A tyrosine on a loop was the landmark of this site on an S1 motif domain-containing protein. Glutamate, threonine and leucine followed it along the chain, and a nanobody was modelled against that stretch.

Target sequence: MALPGEYGYTPRLIRPYVNSTAACIVEYIAYNHVLLRIIAIDGIKSIEVPAVIHREDAQYGIKDETKLNELFSPGDTVHGRVLSLGESGNVVISTADTAHGVVKAKDYETLQDIRMSKNKFIHNGKELNRKNAVL

Starting nanobody: AVQLQASGGGFVQPGGSLRLSCAASGFTDSSIATGWFRQAPGKEREFVSSISDSASKINYADSVKGRFTISRDNSKNTVYLQMNSLRAEDTATYYCAKRTRNSRGVVREYWGQGTQVTVSS

Backbone model:
């Protein structure tokens, strides 16, 4: 295995590890969970693996009436913490921390990326409902 | 292997027209929408137009409304962008993208290779 700076060195894709920060793309939203695909770990391109955010890990103190589709939408980019590496073939992710959540929203109809401004997502003059990652 | 093939770019004078094609092959999942995006050198990629699979919704960026028309030919699995009254500011690499949903409800996005459009006298 070549070290950095040596001839033949090629950076390898990182793999998820517990307590790392994952960047994920939302793929599916159910009542009790969100399915995602990890694309980066700690800012470094990762192998793409399936992930899940369980309802109890989506938002601190989540209330029974809160719908997960009010927090996430397919195509969104989400930052979260890796809680565990294996649960039914999915890496388990938490967005409960205020610093975690949606960092780039995807508009359903236009496939347009909407970047956060002033901790909000605004599209066509309207605020989108998301669990925003607050810095 | 799924593929999106964008084509139809070229050189054209201001006021001219081009028709871009986005041909899809190898897709077994249900289509949600197809969109066109463009990127000029040194600029961020911007939305141009989109068409939903149901054809119930068509969207255009304000900068292209009235000049560009998106359409779909399901028999050829192809989405078209008819670009009329072209201007120098339309010069960019144009990309098509497709959003799908599989039988389990998982949503994915796919991007084609770009096709260059150059509007110059």
């Amino acid at each position: 295995m070549a070290l950095p700076g040596e001839y033949g060195y090629t950076p390898r894709l990182i793999r998820p590890y517990v307590n790392s920060t994952a960047a994920c793309i939302v793929e599916y939203i159910a009542y009790n969970h969100v399915l995602l695909r990890i694309i980066a770990i700690d800012g470094i391109k990762s192998i793409e693996v399936p992930a899940v955010i369980h309802r109890e890990d989506a938002q601190y103190g989540i209330k029974d009436e809160t719908k997960l589709n009010e927090l996430f939408s397919p195509g969104d980019t989400v930052h979260g913490r890796v809680l565990s590496l294996g649960e039914s073939g999915n890496v388990v992710i938490s967005t409960a921390d205020t610093a975690h959540g949606v960092v780039k929203a995807k508009d359903y109809e236009t496939l347009q990326d909407i970047r956060m401004s002033k901790n909000k997502f605004i599209h066509n003059g309207k605020e989108l409902n998301r669990k925003n990652a607050v810095l | 292997a799924v593929q999106l093939q964008a084509s139809g770019g070229g050189f054209v004078q201001p006021g001219g027209s081009l028709r871009l094609s986005c041909a899809a092959s190898g897709f077994t999942d249900s289509s949600i929408a197809t969109g066109w995006f463009r990127q000029a050198p040194g600029k961020e990629r911007e939305f141009v137009s989109s068409i939903s699979d149901s054809a119930s919704k068509i969207n255009y960026a304000d900068s292209v409304k009235g000049r560009f028309t998106i359409s779909r030919d399901n028999s050829k699995n192809t989405v078209y962008l008819q670009m009329n009254s072209l201007r120098a500011e339309d010069t960019a690499t144009y990309y098509c993208a497709k959003r799908t949903r599989n039988s389990r409800g998982v949503v994915r996005e796919y991007w084609g290779q770009g096709t260059q459009v150059t509007v110059s006298s």

Numbering runs sequentially along each chain, not by an antibody scheme. All structures and binding outcomes here were computed, not measured.

## Mutant 1

In p.Asn59Ser/p.Gly105Ala/p.Val107Glu, three binder residues changed. Asn59 in CDR2 had rested on target Thr110. In CDR3, Gly105 had grazed target Glu27 and Tyr28, while Val107 lay against target Pro74 and shared a backbone hydrogen bond with Glu27. According to the prediction, the mutant held the target far less well. No reliable pose emerged. A carboxylate near Glu27 may have been repelled, but no replacement was tested alone.

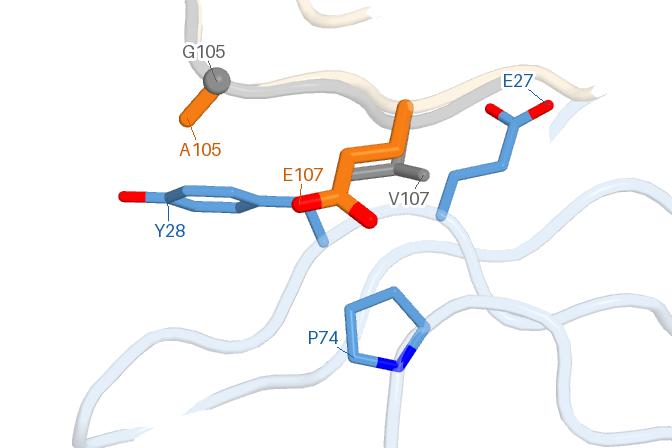
Replacements p.Val107Glu/p.Gly105Ala laid onto the earlier pose, with old side chains gray, new ones orange and target Glu27, Tyr28 and Pro74 blue. Each close-up shows one of several predicted models, with close polar atoms joined by dashes; the text goes by what most predictions agree on, which may be fewer bonds.

## Mutant 2

Three CDR3 arginines were exchanged in p.Arg99Lys/p.Arg104Tyr/p.Arg108Tyr. Arg99 had hydrogen-bonded to the backbone of target Pro74 and Tyr108 and leaned on Tyr108 and Leu111. Binder Arg104 had brushed target Tyr28, and Arg108 had formed a salt bridge with target Glu27. Once these replacements were introduced, the modelled interaction weakened sharply. The binder could not be placed with confidence, perhaps because two polar anchors were disturbed together.

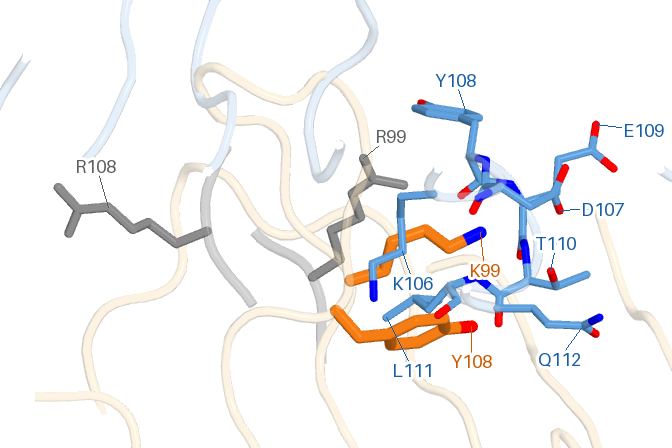
Replacements p.Arg99Lys/p.Arg108Tyr laid onto the earlier pose, beside target Lys106 through Gln112.

## Mutant 3

The replacement p.Val107Ile enlarged the CDR3 residue that met target Pro74 and the Glu27 backbone. In summary, the predicted change was neutral, and it was not kept. Isoleucine preserved both contacts, presumably because it is also β-branched and nonpolar, and the hydrogen bond needed only main-chain atoms.

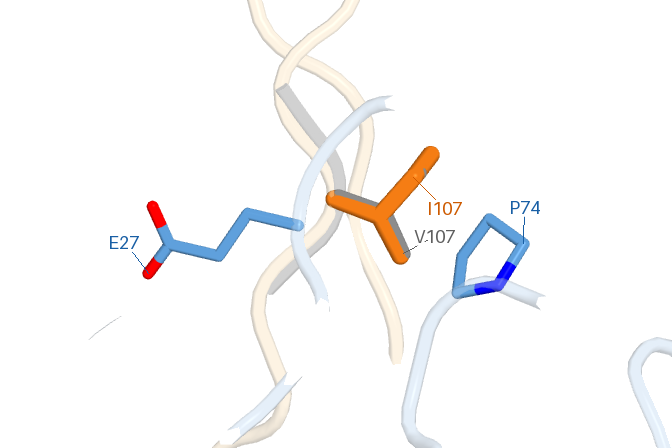
Replacement p.Val107Ile with target Glu27 and Pro74.

## Mutant 4

Made alone, p.Arg99Lys altered the binder's link to the backbone of target Pro74 and Tyr108. The prediction was a far poorer hold, with no dependable pose. Since lysine keeps the charge, the site probably needed arginine's flat guanidinium group, which reaches farther and can donate hydrogen bonds to well-separated carbonyls. This replacement alone could have accounted for mutant 2.

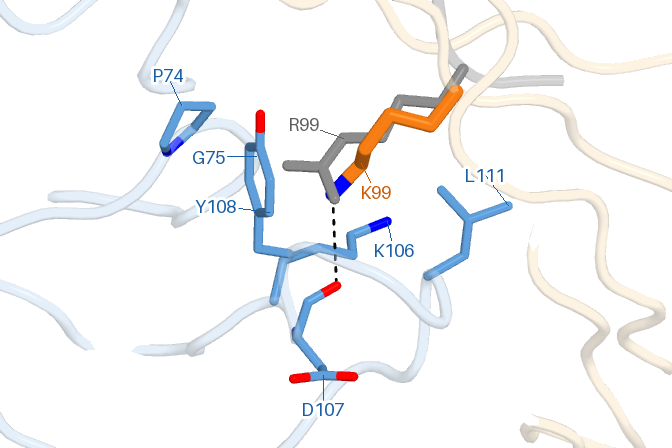
Replacement p.Arg99Lys among target Pro74, Gly75, Tyr108 and Leu111.

## Mutant 5

All three CDRs changed in p.Ile32Tyr/p.Asn59His/p.Arg108Asp. The old residues had touched target Tyr108, Thr110 and Glu27, respectively. With the replacements in place, the computed interaction weakened greatly and yielded no trustworthy structure. Aspartate may have repelled Glu27, or the new rings may have crowded the target loop.

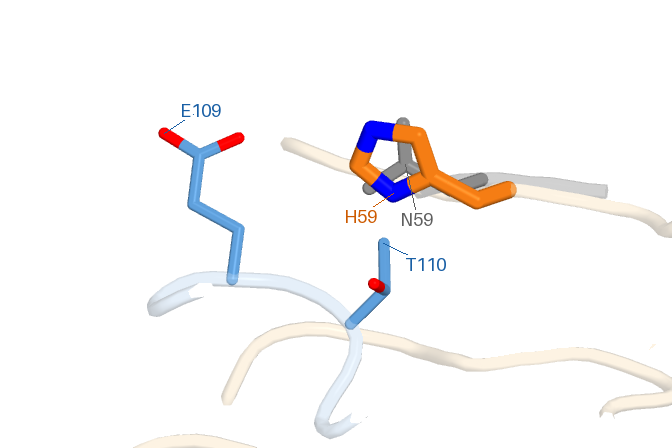
Replacement p.Asn59His beside target Glu109 and Thr110.

## Mutant 6

In CDR2, p.Lys57Arg replaced a lysine that lay along target Glu109 and paired with its charge. The predicted result was neutral, so lysine stayed. Arginine kept the salt bridge without the packing, suggesting that either cation served here.

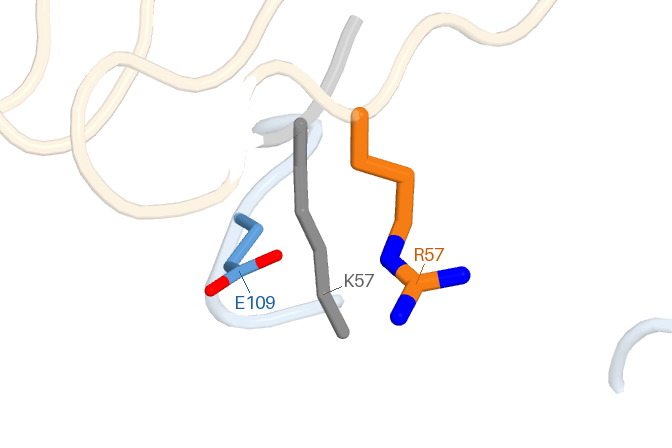
Replacement p.Lys57Arg with target Glu109.

## Mutant 7

The binder's own Glu109, in CDR3, was shortened by p.Glu109Asp. It had pressed against target Lys106 and Leu111, forming a salt bridge with the lysine. According to the prediction, the mutant held the target better, and it became the best design so far. Aspartate only skimmed those two residues, the salt bridge disappeared, and binder Arg99 no longer leaned on target Tyr108. These losses did not explain the gain.

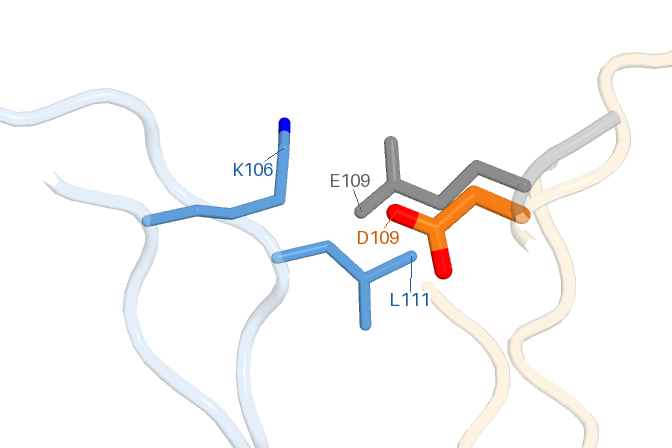
Binder replacement p.Glu109Asp with target Lys106 and Leu111.

## Mutant 8

On this new background, p.Arg104Leu removed a CDR3 charge that had only brushed target Tyr28. The modelled interaction persisted essentially unaltered, and the replacement was dropped. Leucine made the same glancing contact, as might be expected at the rim of an interface.

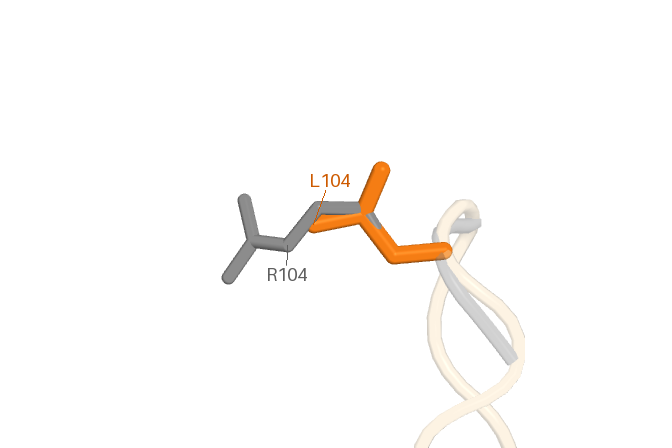
Replacement p.Arg104Leu, with no target residue near enough to draw.

## Mutant 9

The replacement p.Arg101Tyr took away a CDR3 arginine that hydrogen-bonded to target Tyr108. It amounted to a neutral change in the prediction and was not retained. The new tyrosine found no steady partner, so that hydrogen bond appeared dispensable.

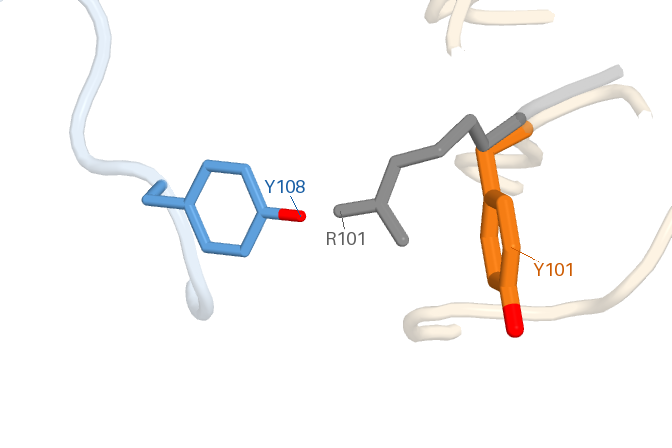
Replacement p.Arg101Tyr with target Tyr108.

## Mutant 10

Here p.Arg99Lys was made in the binder carrying Asp109, where Arg99 still bonded to the backbone of target Pro74 and Tyr108 and rested on Leu111. The mutant was predicted to hold the target far less well than the best design so far. Again no credible pose was found, strengthening the inference that charge alone was insufficient.

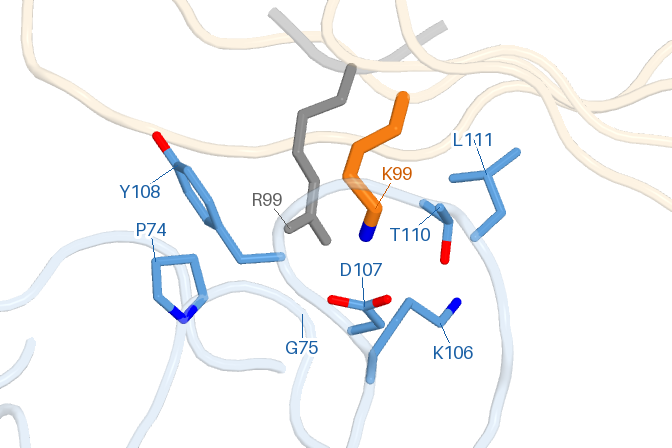
Replacement p.Arg99Lys among target Pro74, Tyr108, Thr110 and Leu111.

## Mutant 11

In p.Arg99Leu/p.Val106Arg/p.Arg108Gln, the same arginine changed along with two CDR3 neighbours of target Glu27: Val106 had touched it, and Arg108 had paired with its charge. Once all three were introduced, the computed interaction weakened severely, leaving the pose uncertain. Leucine's side chain cannot donate hydrogen bonds, a plausible cause, although the other replacements may have contributed.

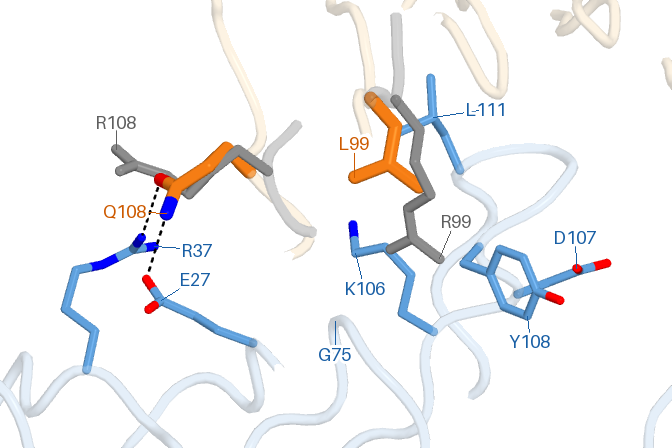
Replacements p.Arg99Leu/p.Arg108Gln with target Glu27, Arg37, Tyr108 and Leu111.

## Mutant 12

Before p.Ala33Leu/p.Ser50Pro/p.Arg108Lys, Ala33 in CDR1 had grazed target Glu109 and Leu111, Ser50 in CDR2 had sat against target Thr110, and binder Arg108 had bridged to target Glu27. Overall, the combination was a predicted setback.

Leucine packed against both of alanine's neighbours and proline still met Thr110, but lysine scarcely reached Glu27. Framework Phe37 gained contact with target Thr110, and framework Arg45 and Phe47 gained backbone hydrogen bonds to target Gln112. However, binder Ile32 and Asn59 lost their packing, and Arg99 lost its bond to target Tyr108. Added bulk may have shifted the binder away from more useful contacts.

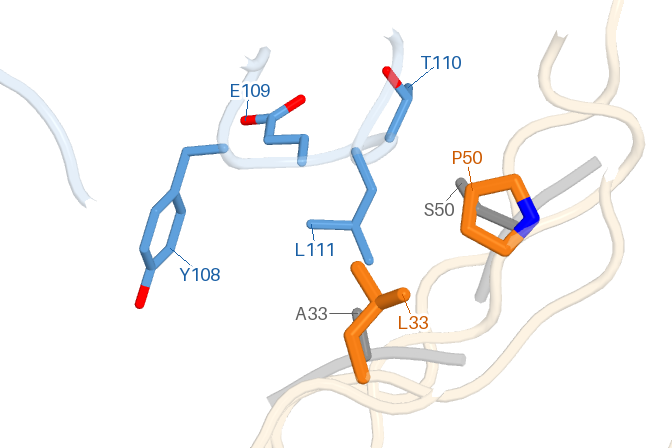
Replacements p.Ala33Leu/p.Ser50Pro beside target Tyr108 through Leu111.

## Mutant 13

In CDR2, p.Ser52Thr added a methyl group to a serine with no steady target contact. The prediction gave this mutant a better hold, making it the best design so far. Threonine settled against target Glu109, probably filling a small gap while keeping a hydroxyl suited to the polar surroundings.

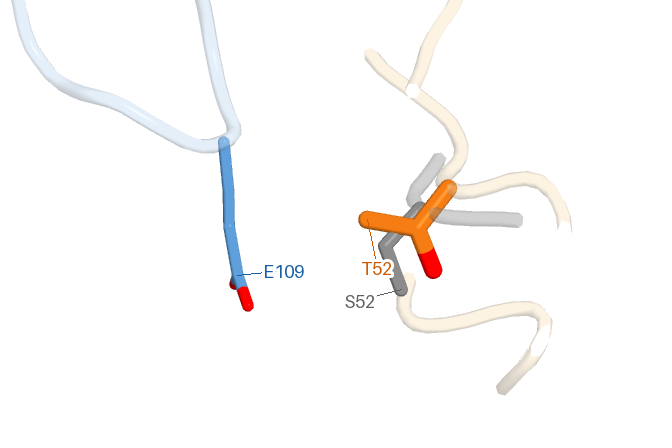
Replacement p.Ser52Thr with target Glu109.

## Mutant 14

Next came p.Asp53Tyr/p.Arg101Lys/p.Val106Ile. Asp53 in CDR2 had lacked a steady target partner, while binder Arg101 had bonded to target Tyr108 and Val106 had touched target Glu27. With these replacements the modelled interaction strengthened, and all three were carried forward. Binder Tyr53 made no lasting contact, Lys101 only brushed target Tyr108, and Ile106 spanned target Glu27 and Tyr28. Extra nonpolar packing on Tyr28 was a plausible reason, but no replacement could be credited separately.

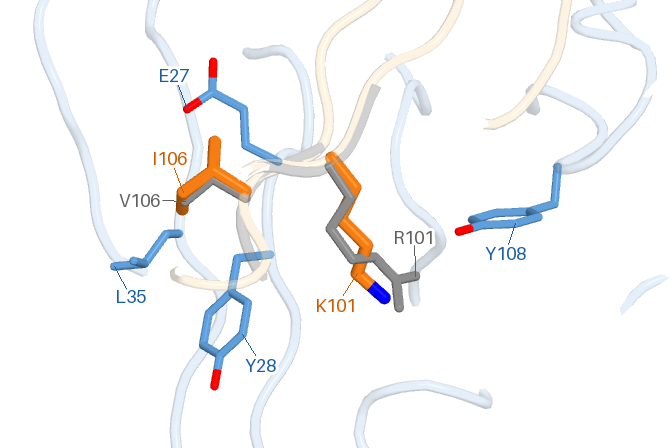
Replacements p.Val106Ile/p.Arg101Lys with target Glu27, Tyr28, Leu35 and Tyr108.

## Mutant 15

At the base of CDR3, p.Lys98Val replaced a lysine in light contact with target Leu111. The computed result was a setback. Valine touched Leu111 just as lightly, but binder Thr52 parted from target Glu109. The effect was probably indirect, with the branched side chain altering how the loops sat.

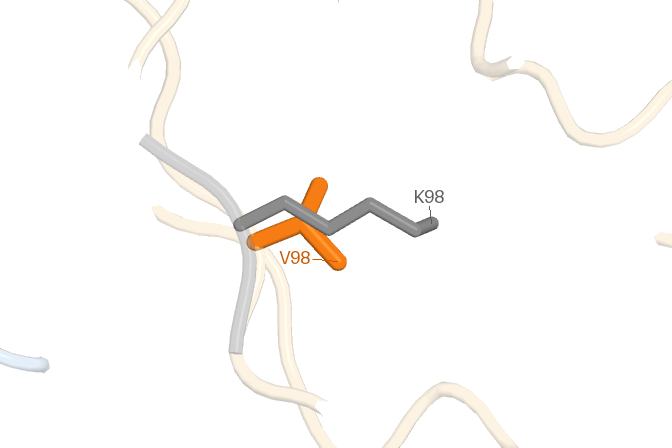
Replacement p.Lys98Val, with no target residue near enough to draw.

## Mutant 16

Within CDR3, p.Gly105Trp/p.Val107Lys/p.Asp109Met changed the glycine bordering target Glu27 and Tyr28, the valine on target Pro74, and the aspartate that now rested on target Leu111. According to the prediction, the binder became far worse at holding the target. No reliable pose remained. As in mutant 1, enlarging the glycine or putting a charge against Pro74 may have disrupted the backbone pairing with Glu27.

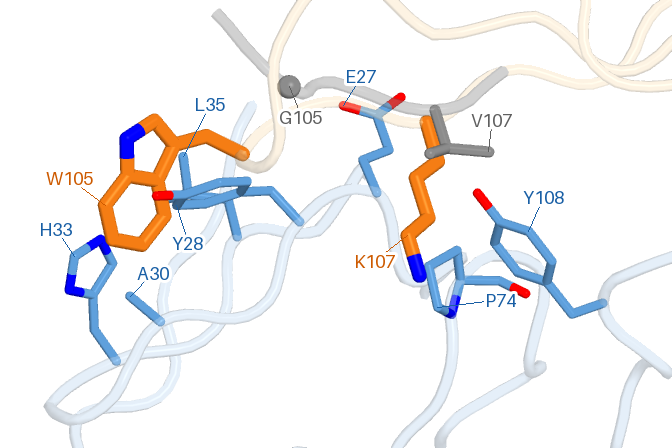
Replacements p.Val107Lys/p.Gly105Trp laid onto the earlier pose, near target Glu27, Tyr28, His33 and Pro74.

## What the target asked of a binder

The best design overall was mutant 14, carrying p.Ser52Thr/p.Asp53Tyr/p.Arg101Lys/p.Val106Ile/p.Glu109Asp. It was predicted to bind far better than the starting nanobody, with a confidently modelled interface.

Final sequence: AVQLQASGGGFVQPGGSLRLSCAASGFTDSSIATGWFRQAPGKEREFVSSITYSASKINYADSVKGRFTISRDNSKNTVYLQMNSLRAEDTATYYCAKRTKNSRGIVRDYWGQGTQVTVSS

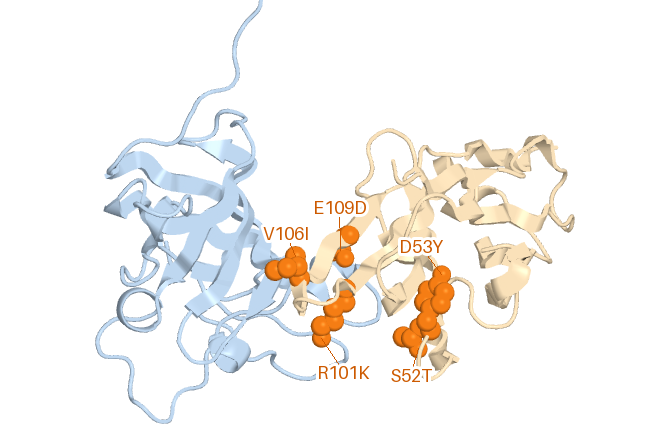
The final complex, with the target pale blue, the binder pale orange and side chains that differ from the start as orange spheres.

The predictions most clearly favored arginine at binder position 99, bonded to the backbone of target Pro74 and Tyr108. Around it, binder Ile32 covered target Tyr108 and Phe37 covered target Leu111, while binder Phe47, Ser50 and Asn59 surrounded target Thr110. Branched nonpolar residues at binder positions 106 and 107 suited the target's Glu27, Tyr28 and Pro74. Threonine was preferred to serine at binder position 52, and aspartate to glutamate at 109.

Modelled salt bridges joined binder Lys57, Arg108, Arg45 and Glu44 to target Glu109, Glu27, Asp113 and Arg115, respectively, though the last two pairs were never varied. Binder position 57 accepted either lysine or arginine, and positions 101 and 104 tolerated losing their charge.

The predictions disfavored replacing binder Arg99, even with lysine, and putting valine at position 98. Combinations that enlarged binder Gly105, charged position 107 or replaced Arg108 also fared poorly, although none of those changes was isolated.